The target is a bacterial DUF433 domain-containing protein, and the sequence used here may be just one domain of it.

Target sequence: MKARFPVPGLERITFDPEVMGGRACIRDTRVTVSLILNLLANGMQVHEILEAYPYLEPEDIHQALKYAAWLSEEWVVPLSPETP

The site combines the target's N-terminal loops with helical surfaces further along the chain. The binder is a nanobody, numbered sequentially rather than by an antibody scheme.

Starting nanobody: QVQLVESGGGSVQAGGSLRLSCAASGSTSRILVMGWFRQAPGKEREGVAALNKRDGSTYYADSVKGRFTVSLDNAKNTVYLQMNSLKPEDTALYYCAALASIYDSGGGPDAELYWGQGTQVTVSA

Structure prediction before any mutation:
């Protein structure tokens, strides 16, 4: 069963147990968020990724980055607007 | 793996309140986000509310802001959804969900989503 990521604005990030073992993918493709991040980290430019994967769109890469940034947030001990 | 068990669903009249609970068990140290989806008959599943376990930040659908509150008991790995001022439009099957890292350290670019069985909420006019 495909599910969208529950945070608004990341509708292109999907999870389906039958696709890539349920890992985060772009829309209905088999392109994982992890693949996009690895391509960028190894120096590939966005336009080069889109040429290599022509079914991807610029917004797919943007949302993959937003998802990864959100997912990788560290637990922060704030100076503490949420502490009583 | 992560298992999720919802409870607290039921029938109430419009204007009433319900509190849903979802207890997580298993590999709970990997859980990054807990939240709630709902699906009404003939509609697509929609996100309702979510809570980031790391920083306590919350997300709400516009249709429930001000009426619903998500909260977490870290000691019990249990997320709650307090639903106030309920409307017939809130009638749906409510699913608990947890987004968990595939890495034991609780971070990284990959995660998987776990779902509960759902609990029915029915709001009569």
């Amino acid at each position: 069963m495909k599910a969208r990521f529950p945070v608004p604005g990341l509708e292109r990030i999907t999870f389906d147990p039958e696709v890539m073992g349920g890992r985060a993918c772009i829309r209905d493709t088999r392109v994982t968020v992890s693949l996009i991040l690895n391509l960028l980290a190894n120096g590939m430019q966005v336009h080069e990724i889109l040429e290599a994967y022509p079914y991807l769109e610029p917004e797919d890469i943007h949302q993959a980055l937003k998802y990864a940034a959100w997912l990788s947030e560290e637990w922060v001990v704030p100076l503490s607007p949420e502490t009583p | 793996q992560v298992q999720l068990v919802e409870s607290g669903g039921g029938s109430v009249q419009a204007g009433g309140s319900l509190r849903l609970s979802c207890a997580a068990s298993g590999s709970t140290s990997r859980i990054l986000v807990m939240g709630w989806f709902r699906q009404a008959p003939g509609k697509e599943r929609e996100g309702v509310a979510a809570l980031n376990k790391r920083d306590g930040s919350t997300y709400y659908a516009d249709s429930v802001k001000g009426r619903f509150t998500v909260s977490l008991d870290n000691a019990k790995n249990t997320v709650y959804l307090q639903m106030n001022s309920l409307k017939p439009e809130d009638t749906a099957l409510y699913y608990c969900a947890a987004l968990a890292s595939i890495y034991d350290s609780g971070g990284g670019p990959d995660a998987e989503l776990y779902w509960g069985q759902g609990t029915q909420v029915t709001v009569s006019a």

At the outset, the binder's Val33 and Leu99 lie against the target's Trp70, and Leu99 also meets target Phe5 and Phe15. Each mutant is made from, and compared with, the best design so far, called the incumbent. All structures and effects described here are computed predictions, untested by experiment.

## Mutant 1

N52Y/R54N/Y59D alters CDR2, where Asn52 grazes target Trp70, Arg54 hydrogen-bonds to the target's Glu73 backbone and rests on its Trp75, and Tyr59 contacts its Val7. The combination is expected to hurt and is dropped. No reliable pose emerges, so the cause is unclear, though shortening two contacting side chains may contribute.

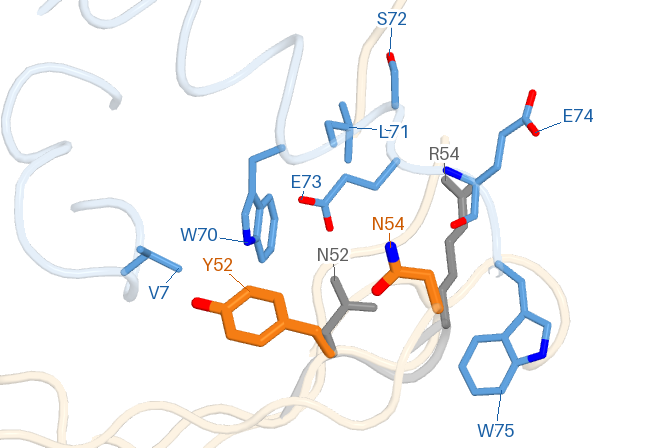
R54N and N52Y are overlaid on the earlier pose near target Trp70, Glu73 and Trp75, with old side chains gray, new ones orange and target residues blue. In every panel, a dashed line is a polar contact in that particular model; a bond that most other predictions lack is treated as absent in the text.

## Mutant 2

G56V/I102W enlarges one residue in CDR2 and one in CDR3, neither in steady contact with the target. The pair is predicted to be harmless but no improvement, and the incumbent stays. Neither new side chain finds a lasting partner, so the added hydrophobic surface presumably goes unused.

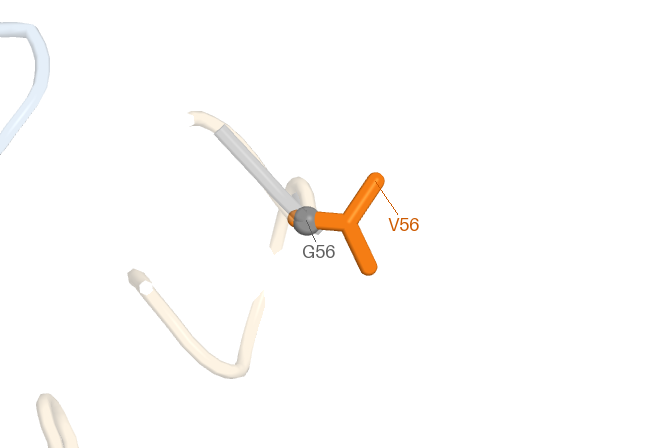
G56V is shown with the old binder overlaid on the new pose and no target residue near enough to draw.

## Mutant 3

G108N/D110G changes CDR3, where Gly108 brushes target Leu71 and Ser72 and Asp110 forms a salt bridge with target Arg23. Predicted binding is about the same, and the starting design remains. The pose shifts: the bridge goes, binder Ala111 leaves Leu71, and binder Tyr59 gains target Pro8. That bridge therefore seems dispensable here, or at least replaceable.

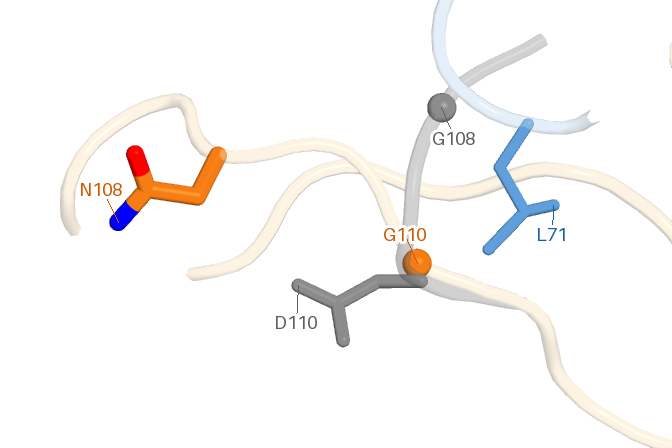
D110G and G108N appear near target Leu71, with the old binder overlaid on the new pose.

## Mutant 4

L32W/N52Y/D110Q replaces the partner of target Arg23, along with Leu32 in CDR1 and Asn52, which lightly touch target Leu71 and Trp70 respectively. This mutant is predicted to bind more weakly and is set aside. Its placement is uncertain, but two new aromatic side chains might crowd the helix.

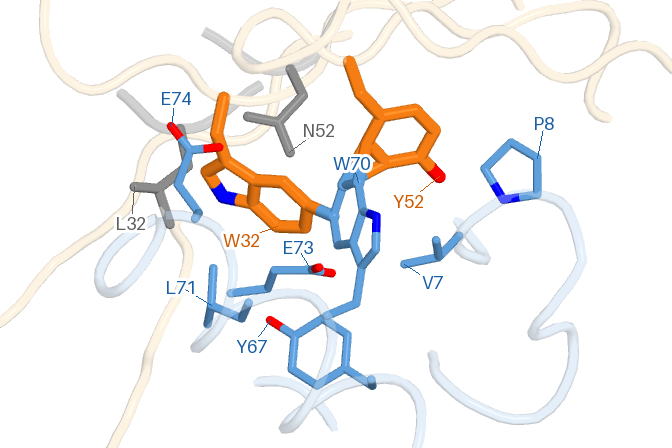
L32W and N52Y are shown near target Tyr67, Trp70 and Leu71.

## Mutant 5

N52K/D55S/G107L changes Asn52, at the edge of target Trp70, and two residues without steady contacts, Asp55 in CDR2 and Gly107 in CDR3. It is predicted to bind far more tightly and becomes the incumbent.

In a shifted pose, Lys52 lies against target Trp70 and Glu74, hydrogen-bonds to the Trp70 backbone and forms a salt bridge with target Glu73. Ser55 hydrogen-bonds to Glu74, and Leu107 covers target Trp75. Lysine plausibly suits this aromatic, acidic patch because it has a hydrocarbon stem and a positive tip, although any of the three substitutions may contribute.

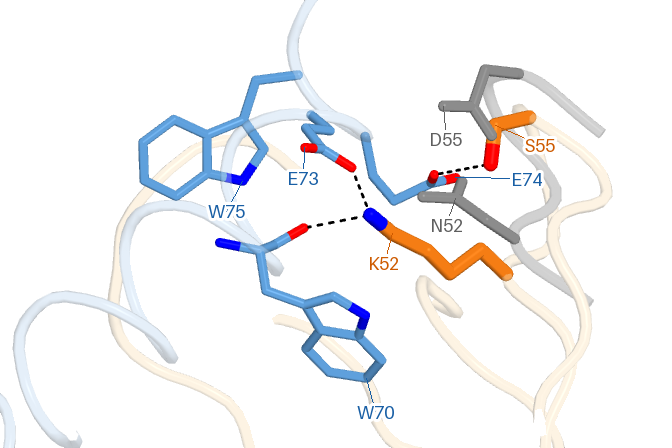
N52K and D55S are shown with target Trp70, Glu73, Glu74 and Trp75.

## Mutant 6

K52N/G108N/E112S replaces the lysine paired with target Glu73, the glycine whose backbone now bonds to target Trp75, and CDR3's Glu112, which skims target Gly21 and Gly22. It is expected to hurt greatly and is not kept. The binder moves, Asn108 bonds to target Ser34, and Asn52 only grazes target Pro8 and Trp70. Asparagine probably lacks the reach and charge to stand in for lysine.

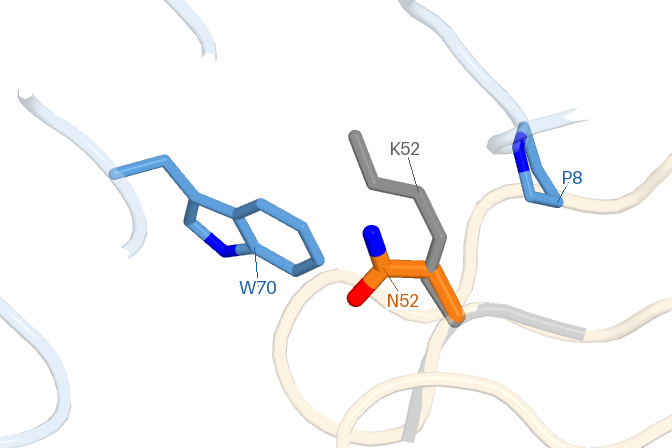
K52N appears beside target Pro8 and Trp70, with the old binder overlaid on the new pose.

## Mutant 7

S55W/G108N/E112T alters the same two CDR3 residues together with Ser55, a hydrogen-bond partner of target Glu74. The set is predicted to be very harmful, leaving the incumbent in place. Trp55 engages target Glu73 instead, Asn108 lacks the backbone bond to target Trp75, and binder Leu107 and Pro109 both leave that ring. A disturbed CDR3 may thus matter as much as the bulk at 55.

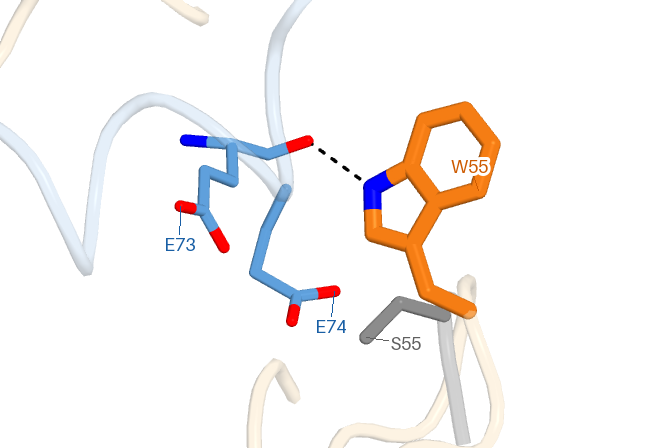
S55W is shown with target Glu73 and Glu74.

## Mutant 8

K52Q/G106R/G108A changes the lysine on target Trp70 and two CDR3 glycines at target Trp75, which Gly106 brushes and Gly108 bonds to. Much weaker binding is predicted, and the mutant is discarded. With no dependable pose, lost charge at 52 and reduced loop flexibility are only possible explanations.

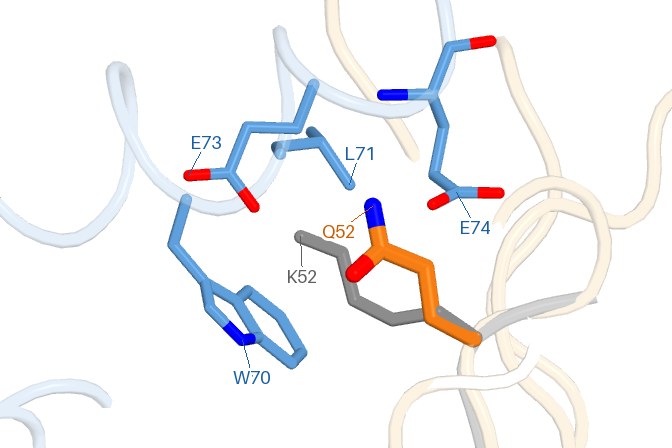
K52Q is overlaid on the earlier pose near target Trp70, Glu73 and Glu74.

## Mutant 9

Y59V/L107Y/P109V replaces Tyr59, which touches target Val7 and Trp70 and hydrogen-bonds to the latter, and two residues resting on target Trp75. These substitutions are expected to hurt badly and are not retained. Val59 keeps only Val7, while Tyr107 turns to target Asn38 and Val109 to target Ser34, Leu37, Tyr67 and Ala68. Three other binder residues lose target Phe5. The new contacts apparently cannot repay those lost on the aromatic rings.

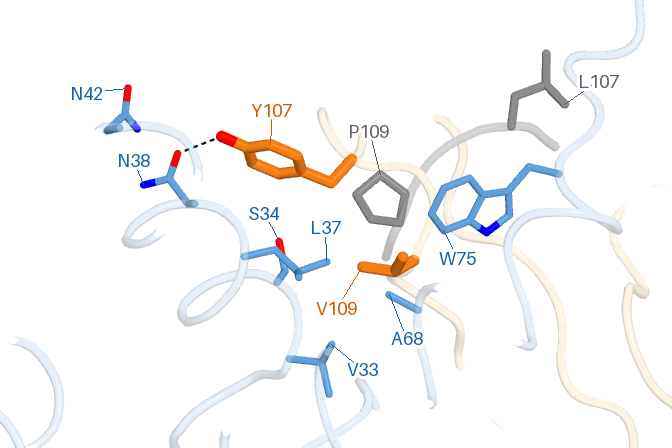
P109V and L107Y are shown among target Ser34, Leu37, Asn38, Ala68 and Trp75.

## Mutant 10

A50I/S55Y enlarges two CDR2 residues: Ala50, which touches target Phe5, and Ser55, which bonds to target Glu74. The pair is predicted to be helpful and is carried forward. Ile50 spans target Phe5, Pro6 and Trp70, while Tyr55 trades serine's hydrogen bonds for packing against target Glu73. Better filling of a hydrophobic space is a likely reason, though the two effects are not separated.

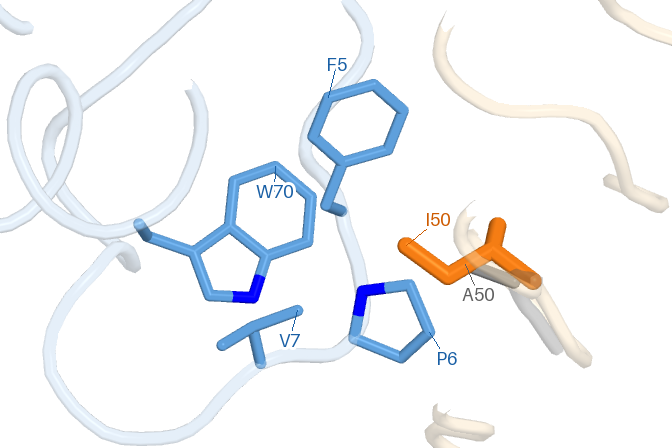
A50I is shown with target Phe5, Pro6, Val7 and Trp70.

## Mutant 11

K52N/G108N/D110Q alters Lys52, still paired with target Glu73; Gly108, now just brushing target Trp75; and Asp110, which bonds to target Arg23 and Ser34. The mutant is predicted to bind far more weakly, so the incumbent stands. It cannot be placed reliably, but removing two salt bridges at once is a plausible cause.

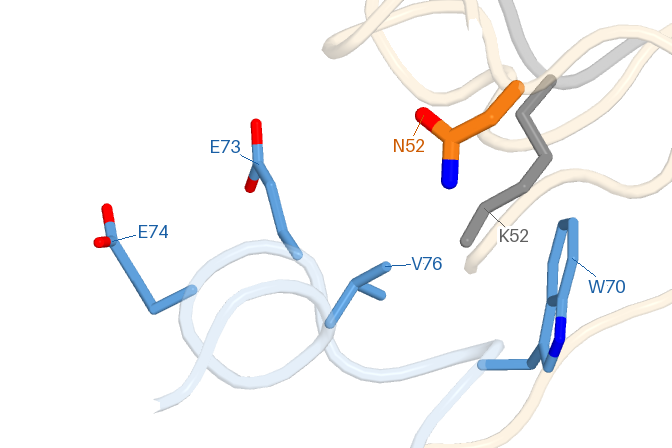
K52N is shown near target Trp70, Glu73, Glu74 and Val76.

## Mutant 12

K52W/D110A puts nonpolar residues in place of the partners of target Glu73 and Arg23. It is predicted to be very harmful and is dropped. The geometry is unresolved; presumably tryptophan's broad surface does not make up for the missing charges.

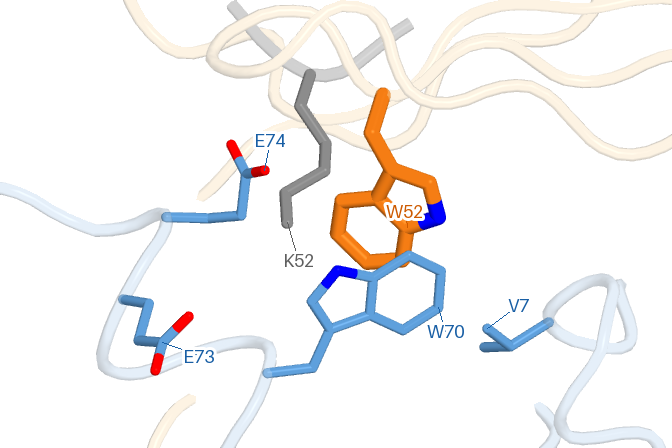
K52W is shown near target Val7, Trp70, Glu73 and Glu74.

## Mutant 13

K52Y/Y55F changes two residues that contact target Glu73, one through charge and one through packing. This is expected to hurt severely, and the incumbent is kept. No trustworthy pose results. Position 55 loses only a hydroxyl, making the lysine's replacement the more obvious suspect, without proving it.

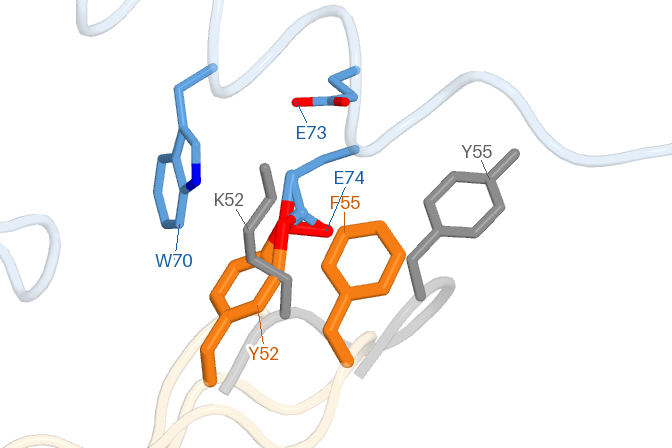
K52Y and Y55F are shown with target Trp70, Glu73 and Glu74.

## Mutant 14

K52D/Y55W gives those same neighbours of target Glu73 an acid and a larger ring. The mutant is predicted to bind much more weakly and is set aside. Its contacts cannot be assigned, but aspartate could be repelled by target Glu73 and Glu74.

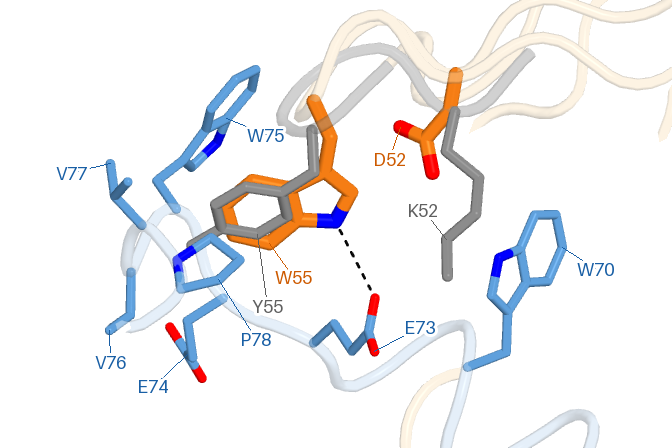
Y55W and K52D appear near target Trp70 and the stretch from Glu73 to Pro78.

## Mutant 15

I50G/Y55F changes Ile50, seated against target Phe5, Pro6 and Trp70, and Tyr55, against target Glu73. The pair is expected to be highly harmful and is not adopted. Even with Lys52 present there is no convincing pose. Glycine may leave a hydrophobic gap, although Y55F, shared with mutant 13, could also carry a cost.

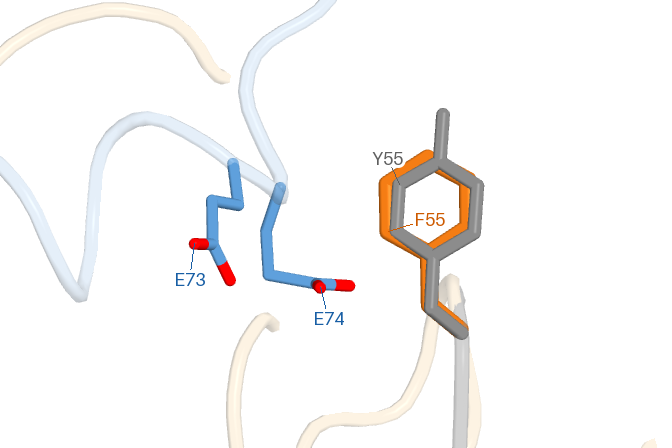
Y55F is overlaid on the earlier pose beside target Glu73 and Glu74.

## Mutant 16

R54N/G106S replaces Arg54, which lies against target Glu74 and bonds to it through the backbone, and Gly106, whose backbone now bonds to target Trp75. Tighter binding is predicted, making this the incumbent.

Asn54 keeps the backbone bond and adds a side-chain bond to Glu74. Ser106 has no steady contact and binder Leu107 leaves Trp75, but binder Ile102 and Asp104 gain target Arg23, the latter through a salt bridge. Either the extra hydrogen bonding or the rearranged CDR3 could explain the gain. R54N also appears in mutant 1, a reminder that a combination's outcome need not apply to each member.

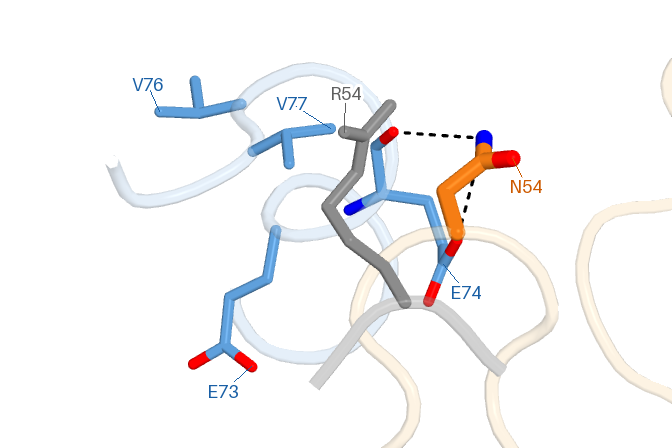
R54N is shown with target Glu73, Glu74, Val76 and Val77.

## Mutant 17

L32F/K52R/D110N alters Leu32, now nestled against target Leu71, Glu74 and Trp75; Lys52, on target Trp70 and Glu73; and Asp110, against target Arg23. It is predicted to bind far more weakly and is discarded. No reliable pose explains why. Arginine preserves the positive charge, so shape may matter at 52, or the other substitutions may be responsible.

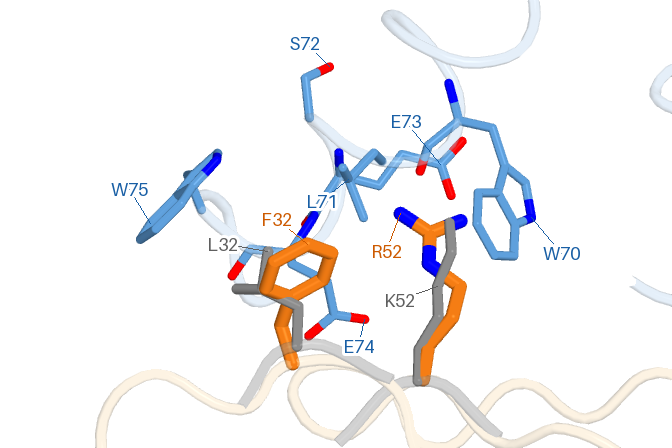
K52R and L32F are overlaid on the earlier pose along target Trp70 to Trp75.

## The design and its interface

The best design is mutant 16, predicted to bind far more tightly than the start. It carries A50I/N52K/R54N/D55Y/G106S/G107L, accumulated through mutants 5, 10 and 16.

Final nanobody: QVQLVESGGGSVQAGGSLRLSCAASGSTSRILVMGWFRQAPGKEREGVAILKKNYGSTYYADSVKGRFTVSLDNAKNTVYLQMNSLKPEDTALYYCAALASIYDSSLGPDAELYWGQGTQVTVSA

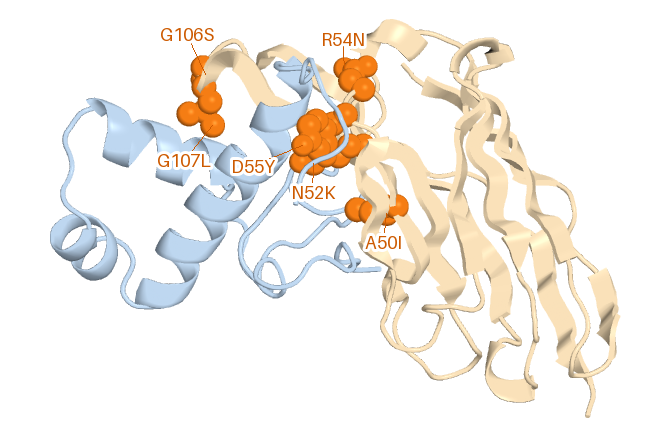
The whole complex shows the target in pale blue and the binder in pale orange, with side chains that differ from the start as orange spheres.

The predictions favor hydrophobic cover for the target's Phe5, Phe15, Trp70 and Leu71. The binder supplies it through aliphatic Leu32, Val33, Ile50, Leu99 and Leu113, with Tyr59 adding a ring and a hydrogen bond. Framework Phe37 and Trp115 extend this cover toward the target's N-terminus.

Facing target Glu73 and Glu74, they favor lysine at binder position 52, accompanied by hydrogen-bonding Asn54 and the backbone of Tyr55. Every mutant that replaces Lys52 fares far worse, though none changes it alone. In CDR3, acidic Asp104 meets target Arg23, and nonpolar Leu107 rests on target Ser34, Leu35 and Asn38.

The predictions argue against replacing that lysine, stripping the side chain at 50, shortening Tyr59 or trading contacts on Phe5 and Trp70 for others. Added bulk that reaches nothing, as tried at 56 and 102, brings no expected benefit.